Side-chain chemistry of an antibody Fv against a Sutterellaceae transcriptional regulator

The site on this target, a transcriptional regulator from Sutterellaceae, posed a problem of mixed chemistry. Its helices and loops placed nonpolar side chains among small polar residues and charged groups. A binder covering such a surface has to bury the greasy parts while leaving the polar ones with either water or a suitable partner.

The target sequence was: MKLAEFFELTGSPSKKALADFLGVPASNISNWIRNERPIPSRHCAKIEQFTKGAVKMEELRPDFPWDDAKRVIADRISSV

The starting antibody Fv was: VH: QVQLVQSGAEVKKPGASVKVSCKASGYSITLFWVGWFRQAPGQGLEWIGDIDAGDGETNYNEIFKGKATMTADTSTNTAYMELSSLRSEDTAVYYCSRPWFVGLYDYWGQGTLVTVSS VL: DIQMTQRPDSLSASVGDRVTMSCKSSQSLYHSKIGKNLLTWYQQKPGQPPKLLIYWASSLESGVPDRFSGSGSGTDFTFTISSLQPEDIATYYCQNSITRPTTFGQGTKVEIK

Here is the predicted structure of the unmutated complex.
């Protein structure tokens, strides 16, 4: 789901809780939700973790080469 | 580091009231809901309700409406649940819990035994 | 309200055994926006609060041993301990995490032979 949709779910944590988890100002969360700035790729995995997988890192930054990164990681693990 | 510490055990007579406290540490209660649960001796869990400590919004299980009252004090980082008109069937351990997300209760208080006897 | 029914009520097994229990809900727990079944599994030891083990039917909570697993969809769910350990003596509860009021199964008590 989109990050905006996550915060509309009943009983979701606050935007400030996510900001604190990432170590960023709360205004950054609001700007990302309004699509005013792209979400930095360095935060995408932590956002997925924070939302317990409801918001996927691939959905946050579809322009990032996630498939290439996953392939490199898989090759490292399988070379044991 | 997230902790929920509840007030101590209570012994009450039928018709009395009890107020259970739940003090949070390691986070601000304004950032998450607080859920309240009951567990009678040898029984399963019942959801009493939840409160958004940030704005005071409450949701009660229908069977506890008029019986339970949930409040929060943001200045002391403490949630409260009061039970009125106690009866012997209200004898139970009462828990507070913080949901991470809708219905996902990942942090719990230690429980408060409330005993109602004549 | 959504009723949750667990089976069996109790079981007894040896250390190292595979343990399986079921949970059935009176209505579907599938959440179309999340794309998950909102069913939660808790462990409760005597004198302790519940501990969350599995969320959204099959997702393992951080810090929980991987011998615990969950599966199922819709109304029928299974919780498995792949190799029972002495510290796994507890009562296990499933919970409807999709609607208020959130409701629990009656529990499955696990004991060591």
């Amino acid at each position: 789901m989109k990050l905006a949709e996550f915060f509309e779910l009943t009983g979701s944590p606050s935007k400030k809780a996510l900001a604190d988890f990432l170590g960023v100002p709360a205004s950054n969360i609001s700007n990302w939700i309004r699509n005013e700035r792209p979400i930095p790729s360095r935060h995408c995995a932590k956002i997925e973790q924070f939302t317990k997988g409801a918001v996927k890192m691939e959905e946050l930054r579809p322009d990032f080469p996630w498939d290439d990164a996953k392939r490199v990681i898989a090759d490292r693990i399988s070379s044991v | 580091q997230v902790q929920l510490v509840q007030s101590g055990a209570e012994v009450k007579k039928p018709g009395a009231s009890v107020k259970v406290s739940c003090k949070a540490s390691g986070y601000s209660i304004t950032l998450f809901w607080v859920g309240w649960f009951r567990q009678a001796p040898g029984q399963g869990l019942e959801w009493i309700g939840d409160i958004d400590a940030g704005d005071g919004e409450t949701n009660y299980n229908e069977i506890f409406k008029g019986k339970a009252t949930m409040t929060a004090d943001t200045s002391t980082n403490t949630a409260y649940m009061e039970l009125s008109s106690l009866r012997s069937e209200d004898t139970a351990v009462y828990y507070c819990s913080r949901p991470w997300f809708v219905g996902l209760y990942d942090y719990w208080g230690q429980g408060t035994l409330v005993t109602v006897s004549s | 309200d959504i009723q949750m029914t667990q089976r069996p009520d109790s079981l007894s097994a040896s250390v190292g055994d595979r343990v399986t229990m079921s949970c059935k809900s009176s209505q579907s727990l599938y959440h179309s926006k999340i794309g998950k079944n909102l069913l939660t599994w808790y462990q409760q030891k005597p004198g302790q609060p519940p501990k969350l083990l599995i969320y959204w039917a099959s997702s393992l909570e951080s810090g929980v041993p991987d011998r615990f697993s969950g599966s199922g969809s819709g109304t029928d769910f299974t919780f498995t301990i792949s190799s029972l350990q002495p510290e796994d003596i507890a009562t296990y509860y499933c919970q409807n995490s999709i609607t208020r009021p959130t409701t629990f199964g009656q529990g499955t008590k696990v004991e060591i032979k």

Heavy- and light-chain residues of the binder carry the prefixes H: and L:, and target residues carry none. Numbering is sequential along each chain and follows no antibody scheme. All structures and outcomes here are a model's predictions, plausible but never measured.

The first step was H:F32→L in CDR-H1, where the phenylalanine lay against P13 and A17 of the target. The prediction was no change in binding. Leucine still reached P13 but lost A17, which suggested that covering A17 from this position added little. The starting design was retained.

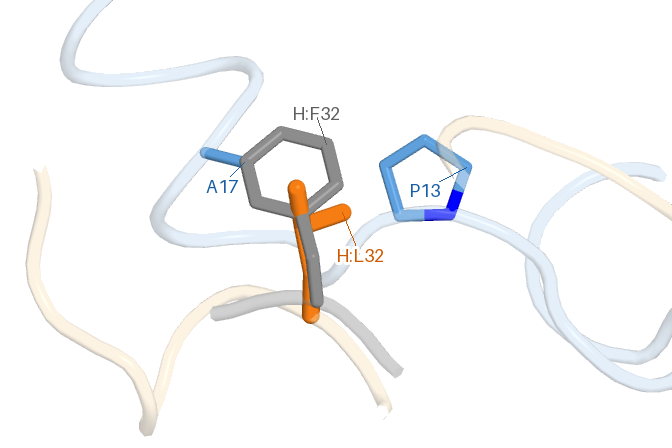
H:F32→L is shown with the old side chain in gray, the new one in orange, and target residues P13 and A17 in blue. Only one of the repeated predictions is pictured each time, with dashes for its possible hydrogen bonds; a bond that most other predictions lack is treated as absent in the text.

L:E61→W replaced a CDR-L2 glutamate that formed a salt bridge with K52. When assessed in the model, this binder performed like the best design so far. The tryptophan rested against K52, while H:L104 lost its contact with that lysine. Elsewhere, L:K33 gained a salt bridge with E5 and L:R100 settled against T10. These gains may have balanced the losses, or the original charge pair may have been worth little. The glutamate stayed.

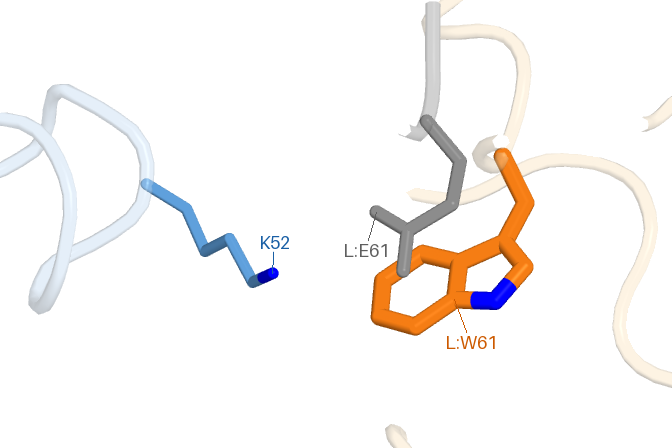
L:E61→W is shown with target residue K52.

H:F32→D put an aspartate in place of the ring that covered P13 and A17. The computed outcome was a loss of binding to the target. The variant had no reliable bound structure, so its contacts could not be read. A carboxylate is costly to remove from water, and proline and alanine side chains would probably have offered it nothing in return. The substitution was dropped.

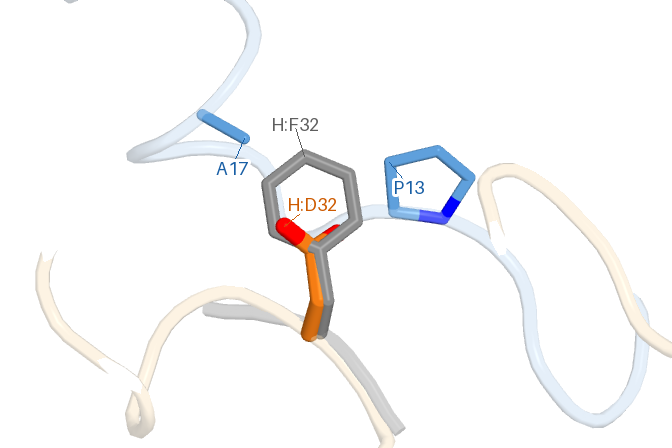
H:F32→D is shown beside target residues P13 and A17.

In CDR-H3, H:V102→R exchanged a small branched residue that touched T10 for a long, positively charged one. The effect on binding was a probable impairment, and the model could not place the binder with confidence. Arginine may have been too large or too polar to sit so close to the target's loop, although a single variant could not separate those causes. Valine was retained.

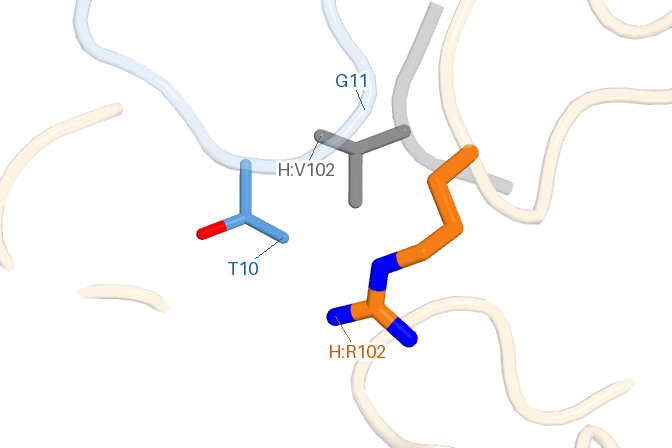
H:V102→R is shown near target residues T10 and G11.

Next door, H:F101→L changed a phenylalanine that pressed on F6, L9 and S12. The result was a better predicted binder. Leucine kept L9 and S12 and gave up F6, while the neighboring H:W100 gained contact with T51. A smaller nonpolar side chain plausibly let the loop seat more comfortably, even though that residue itself touched less of the target. This became the best design so far, and H:L101 was carried forward.

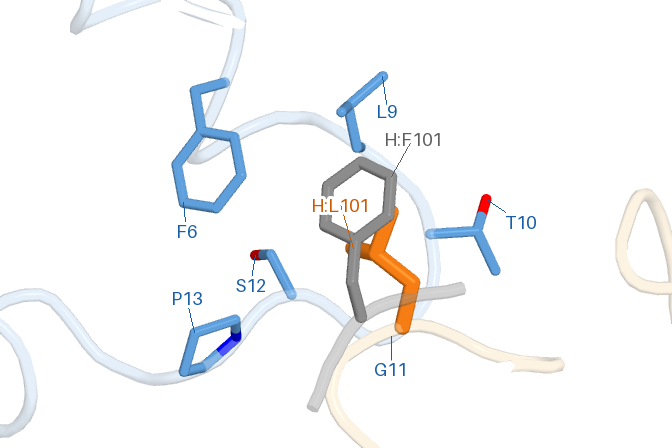
H:F101→L is shown among target residues F6, L9, T10, G11, S12 and P13.

L:R100→K kept the positive charge of a CDR-L3 arginine that only grazed T10 and G11. On assessment, the binder was predicted to underperform the best design so far. No dependable bound arrangement emerged, and the arginine's faint contacts did not explain why so conservative an exchange should matter. It was not kept.

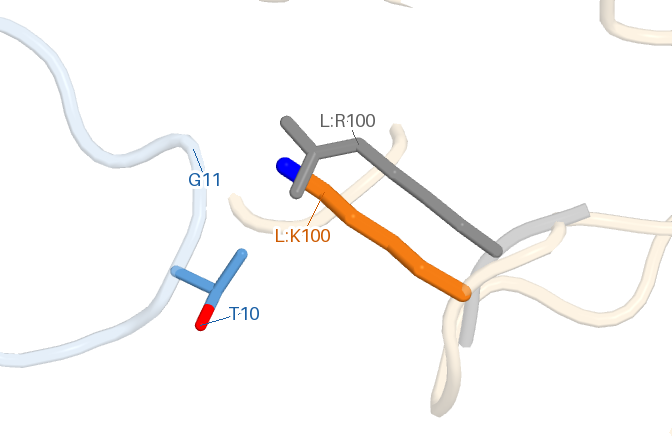
L:R100→K is shown with target residues T10 and G11.

H:F32→N placed a neutral amide where the phenylalanine met P13 and A17. The modelled outcome was no real change in binding. Asparagine merely brushed P13, and H:W100 picked up contact with that proline. Since asparagine and aspartate are close in size, the earlier loss with aspartate probably came from its charge more than from removal of the ring. Phenylalanine remained in the design.

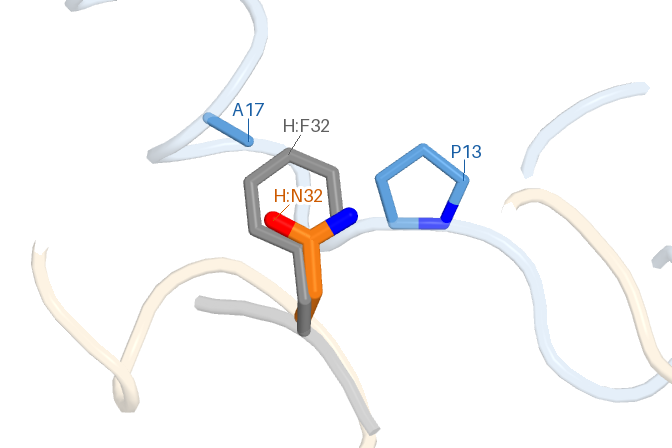
H:F32→N is shown next to target residues P13 and A17.

H:W100→D replaced a CDR-H3 tryptophan that lay against F6, F50, T51 and K52 and donated a hydrogen bond to the backbone of F50. The model pointed to a large impairment of binding and gave no trustworthy complex. The likely cause was that a short, charged side chain could not cover the aromatic patch formed by F6 and F50. Any attraction to nearby K52 was apparently too little to compensate, and the variant was discarded.

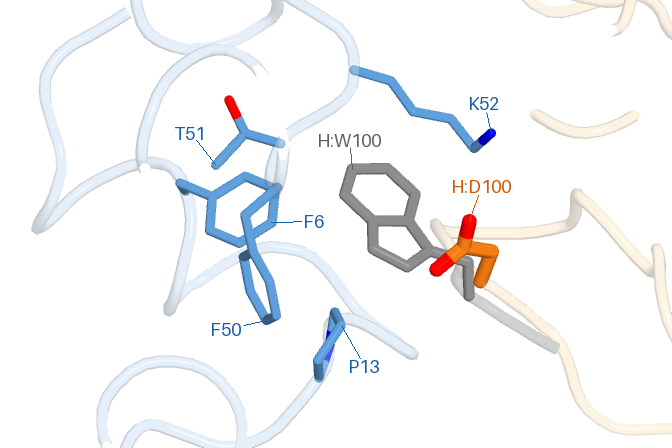
H:W100→D is shown among target residues F6, P13, F50, T51 and K52.

L:Y55→G removed the side chain of a framework tyrosine that leaned on K52. This gave a worse predicted binder, whose position on the target was uncertain. The ring may have supported the hydrocarbon stem of the lysine, and glycine may also have loosened the backbone leading into CDR-L2. The tyrosine was kept.

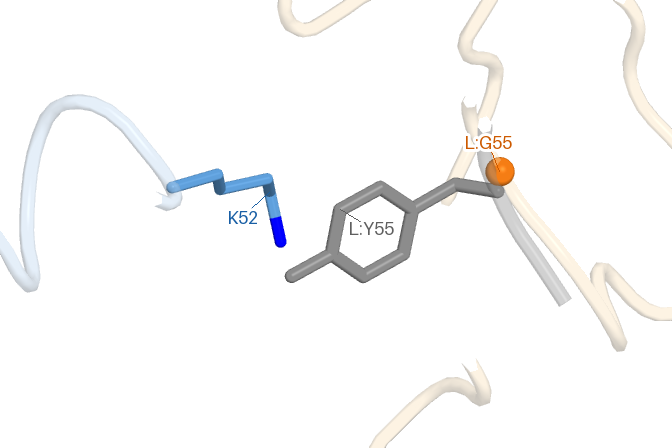
L:Y55→G is shown beside target residue K52.

H:W100→K put a flexible, positively charged chain in place of the indole that spanned F6, F50, T51 and K52. Assessed computationally, the binder fell short of the best design so far. Its bound structure was unresolved, but lysine presumably lacked the broad nonpolar face suited to this patch, and it would have brought a like charge close to K52. Charges of both signs had now fared poorly here, and the lysine was not adopted.

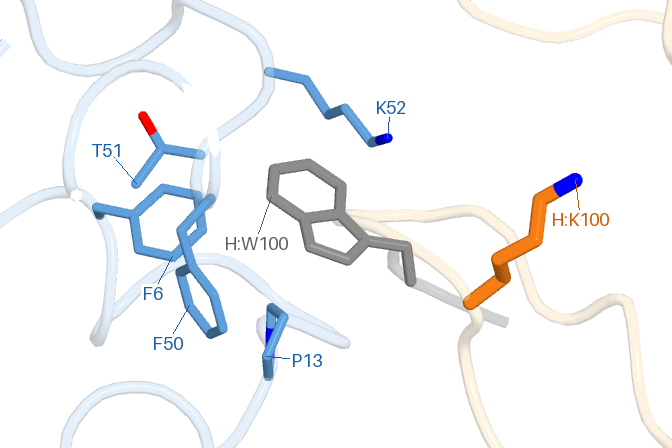
H:W100→K is shown with target residues F6, P13, F50, T51 and K52.

L:R100→S exchanged the arginine that skimmed T10 and G11 for a small, uncharged residue. The expected outcome was essentially unchanged binding. Serine made no lasting contact with the target, while H:W100 reached P13 and H:L101 reached F6. Neither the length nor the charge of arginine seemed necessary, so the loss with lysine could not simply be blamed on a missing arginine interaction. Serine was not carried forward.

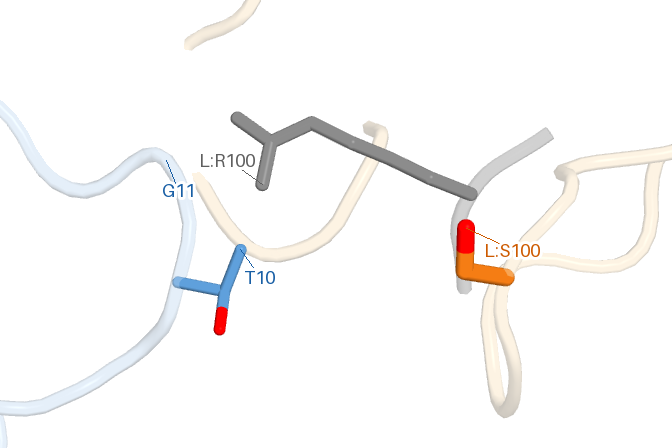
L:R100→S is shown near target residues T10 and G11.

L:R100→N tried an amide in place of the same arginine at the fringe of T10 and G11. For binding, it was a probable wash. Like serine, asparagine had no steady hold on the target, and the same contacts appeared between H:W100 and P13 and between H:L101 and F6. The position looked peripheral and tolerant of small neutral polar residues. Arginine stayed in place.

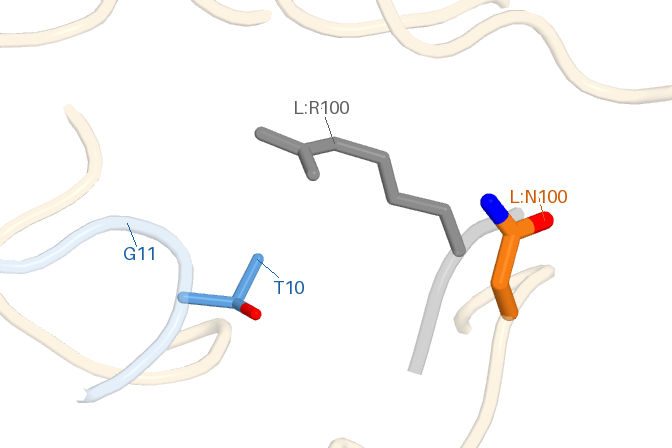
L:R100→N is shown beside target residues T10 and G11.

H:W100→F substituted a phenyl ring for the indole that touched F6, F50, T51 and K52 and hydrogen-bonded to the F50 backbone. The prediction was a far better binder. Phenylalanine could not make the hydrogen bond, but it preserved the packing and extended it to P13. The smaller ring probably fitted the nonpolar patch more closely, with a benefit that outweighed the lost bond. Reaching P13 was unlikely to be the whole reason, since tryptophan had done so in variants that showed no gain. H:F100 joined H:L101 in the best design so far.

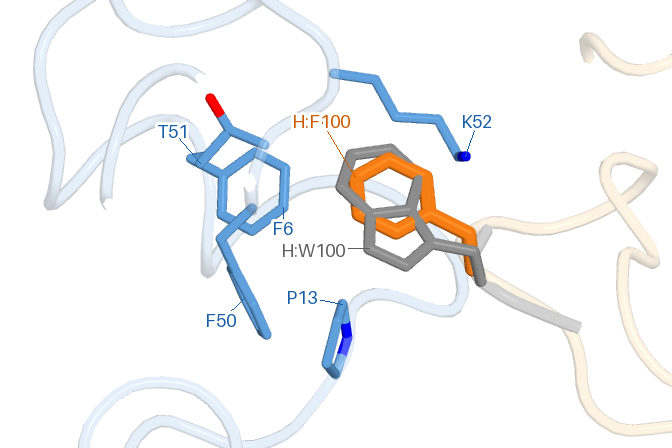
H:W100→F is shown among target residues F6, P13, F50, T51 and K52.

In CDR-L1, L:I34→Y changed an isoleucine that nestled against M1 and L9. When assessed, this binder was predicted to underperform the best design so far by a wide margin. Tyrosine touched the same residues, so the contacts alone did not account for the drop. Its longer, rigid ring and polar hydroxyl may have suited that surface less well than a compact aliphatic group. Isoleucine was retained.

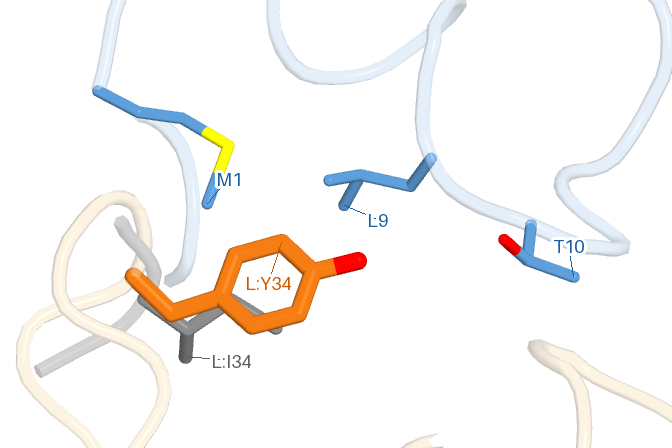
L:I34→Y is shown with target residues M1, L9 and T10.

L:I34→K introduced a charge where the isoleucine met M1 and L9. The computed outcome was a large loss of binding. Lysine still lay against both residues, but contacts shifted elsewhere. H:L31 lost a backbone hydrogen bond to S14 and L:W56 lost contact with K52, while H:D106 gained packing against K52 and L:Y55 gained a hydrogen bond to its backbone. A charge beside nonpolar residues may have disturbed the seating of the whole Fv. Together with the tyrosine result, this suggested a need for a compact, nonpolar side chain, and isoleucine again stayed.

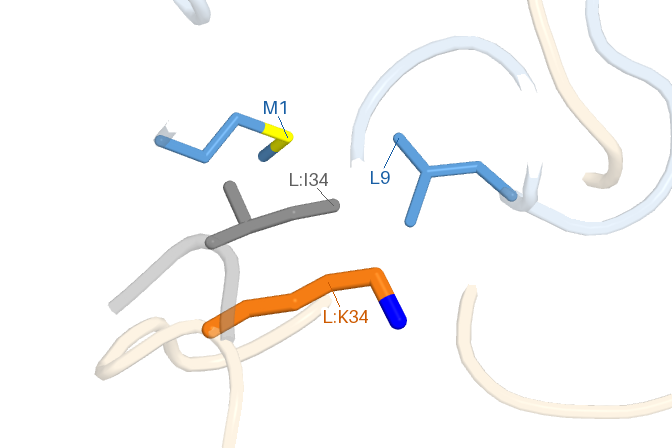
L:I34→K is shown next to target residues M1 and L9.

H:D106→E lengthened a CDR-H3 aspartate that formed a salt bridge with K52. The effect on binding was a probable improvement. Glutamate kept the salt bridge, while L:R100 came to rest on T10 and L:W56 lost contact with A54. The extra methylene may have let the carboxylate meet the lysine with less strain, although the shifts elsewhere could also have contributed. H:E106 was carried forward in the best design so far.

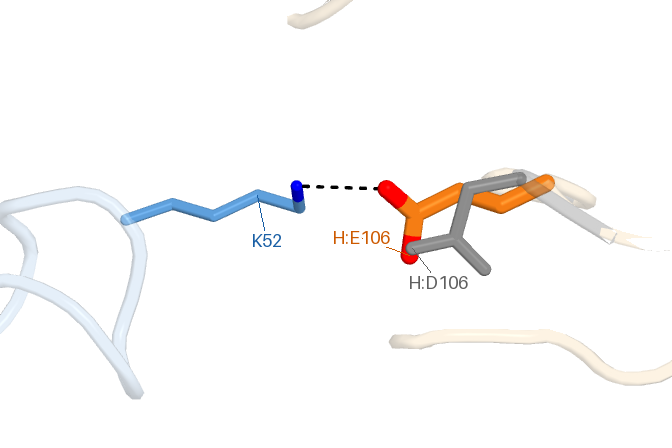
H:D106→E is shown with target residue K52.

H:L31→N altered a CDR-H1 leucine that lay along K16 and A17 and hydrogen-bonded to S14 through its backbone. No change in binding was predicted. Asparagine preserved those interactions and added side-chain hydrogen bonds to S14 and D20. Such bonds replace ones that the same groups would make with water, which may be why they brought no net benefit. Leucine was kept.

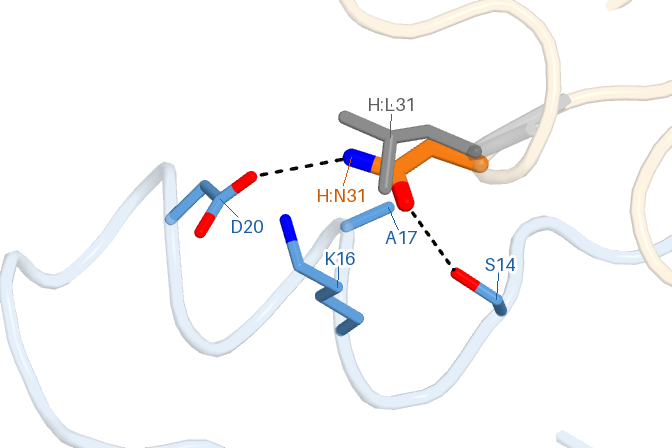
H:L31→N is shown among target residues S14, K16, A17 and D20.

H:F32→Y added a hydroxyl to the ring that rested on P13 and A17. In the model's assessment, the binder matched the best design so far. Tyrosine made the same contacts, and its hydroxyl apparently found no useful partner. This fitted a position that accepted varied uncharged residues, and phenylalanine was left in place.

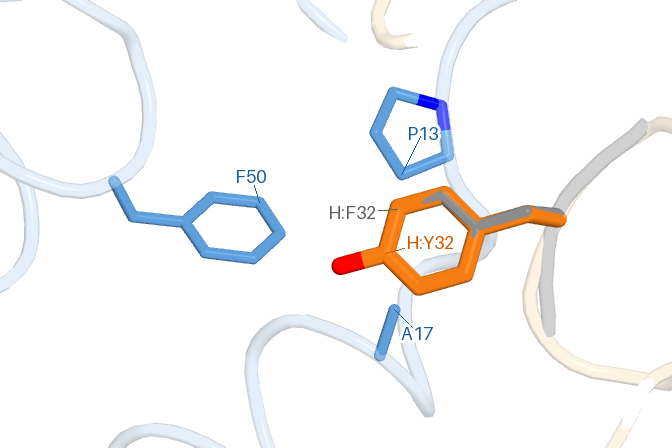
H:F32→Y is shown near target residues P13, A17 and F50.

The best design overall carried H:W100→F, H:F101→L and H:D106→E. It was predicted to bind far better than the starting Fv, and its interface was modelled with confidence.

Its sequence was: VH: QVQLVQSGAEVKKPGASVKVSCKASGYSITLFWVGWFRQAPGQGLEWIGDIDAGDGETNYNEIFKGKATMTADTSTNTAYMELSSLRSEDTAVYYCSRPFLVGLYEYWGQGTLVTVSS VL: DIQMTQRPDSLSASVGDRVTMSCKSSQSLYHSKIGKNLLTWYQQKPGQPPKLLIYWASSLESGVPDRFSGSGSGTDFTFTISSLQPEDIATYYCQNSITRPTTFGQGTKVEIK

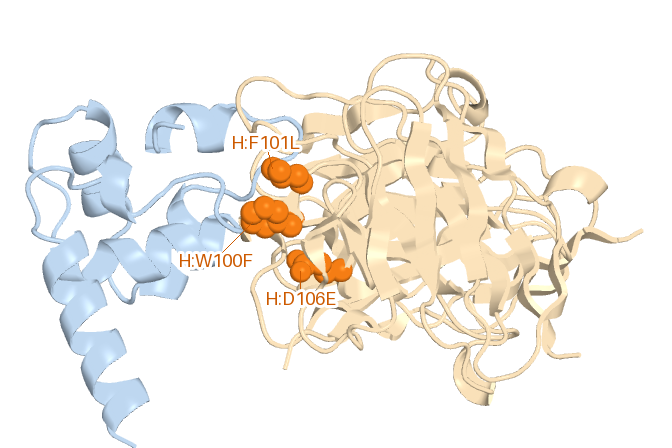
The whole final complex is shown with the target in pale blue, the binder in pale orange, and the substituted side chains H:F100, H:L101 and H:E106 as orange spheres.

Above all, the predictions favored nonpolar side chains of well-matched size. These were phenylalanine at H:100 against F6, P13 and the stretch from F50 to K52, leucine at H:101 against L9 and S12, valine at H:102 against T10, and isoleucine at L:34 against M1 and L9. Around K52, they favored a glutamate at H:106 for the salt bridge and the ring of L:Y55 for packing, whereas the charge of L:E61 was replaceable.

The predictions were more permissive at H:31, where backbone bonding to S14 survived a change of side chain, at H:32, which accepted every uncharged residue tried, and at L:100, which accepted serine or asparagine. They argued against charged residues at H:100, aspartate at H:32, arginine at H:102, tyrosine or lysine at L:34, glycine at L:55 and, for unclear reasons, lysine at L:100. On this surface, they favored close fit over larger rings or additional hydrogen bonds.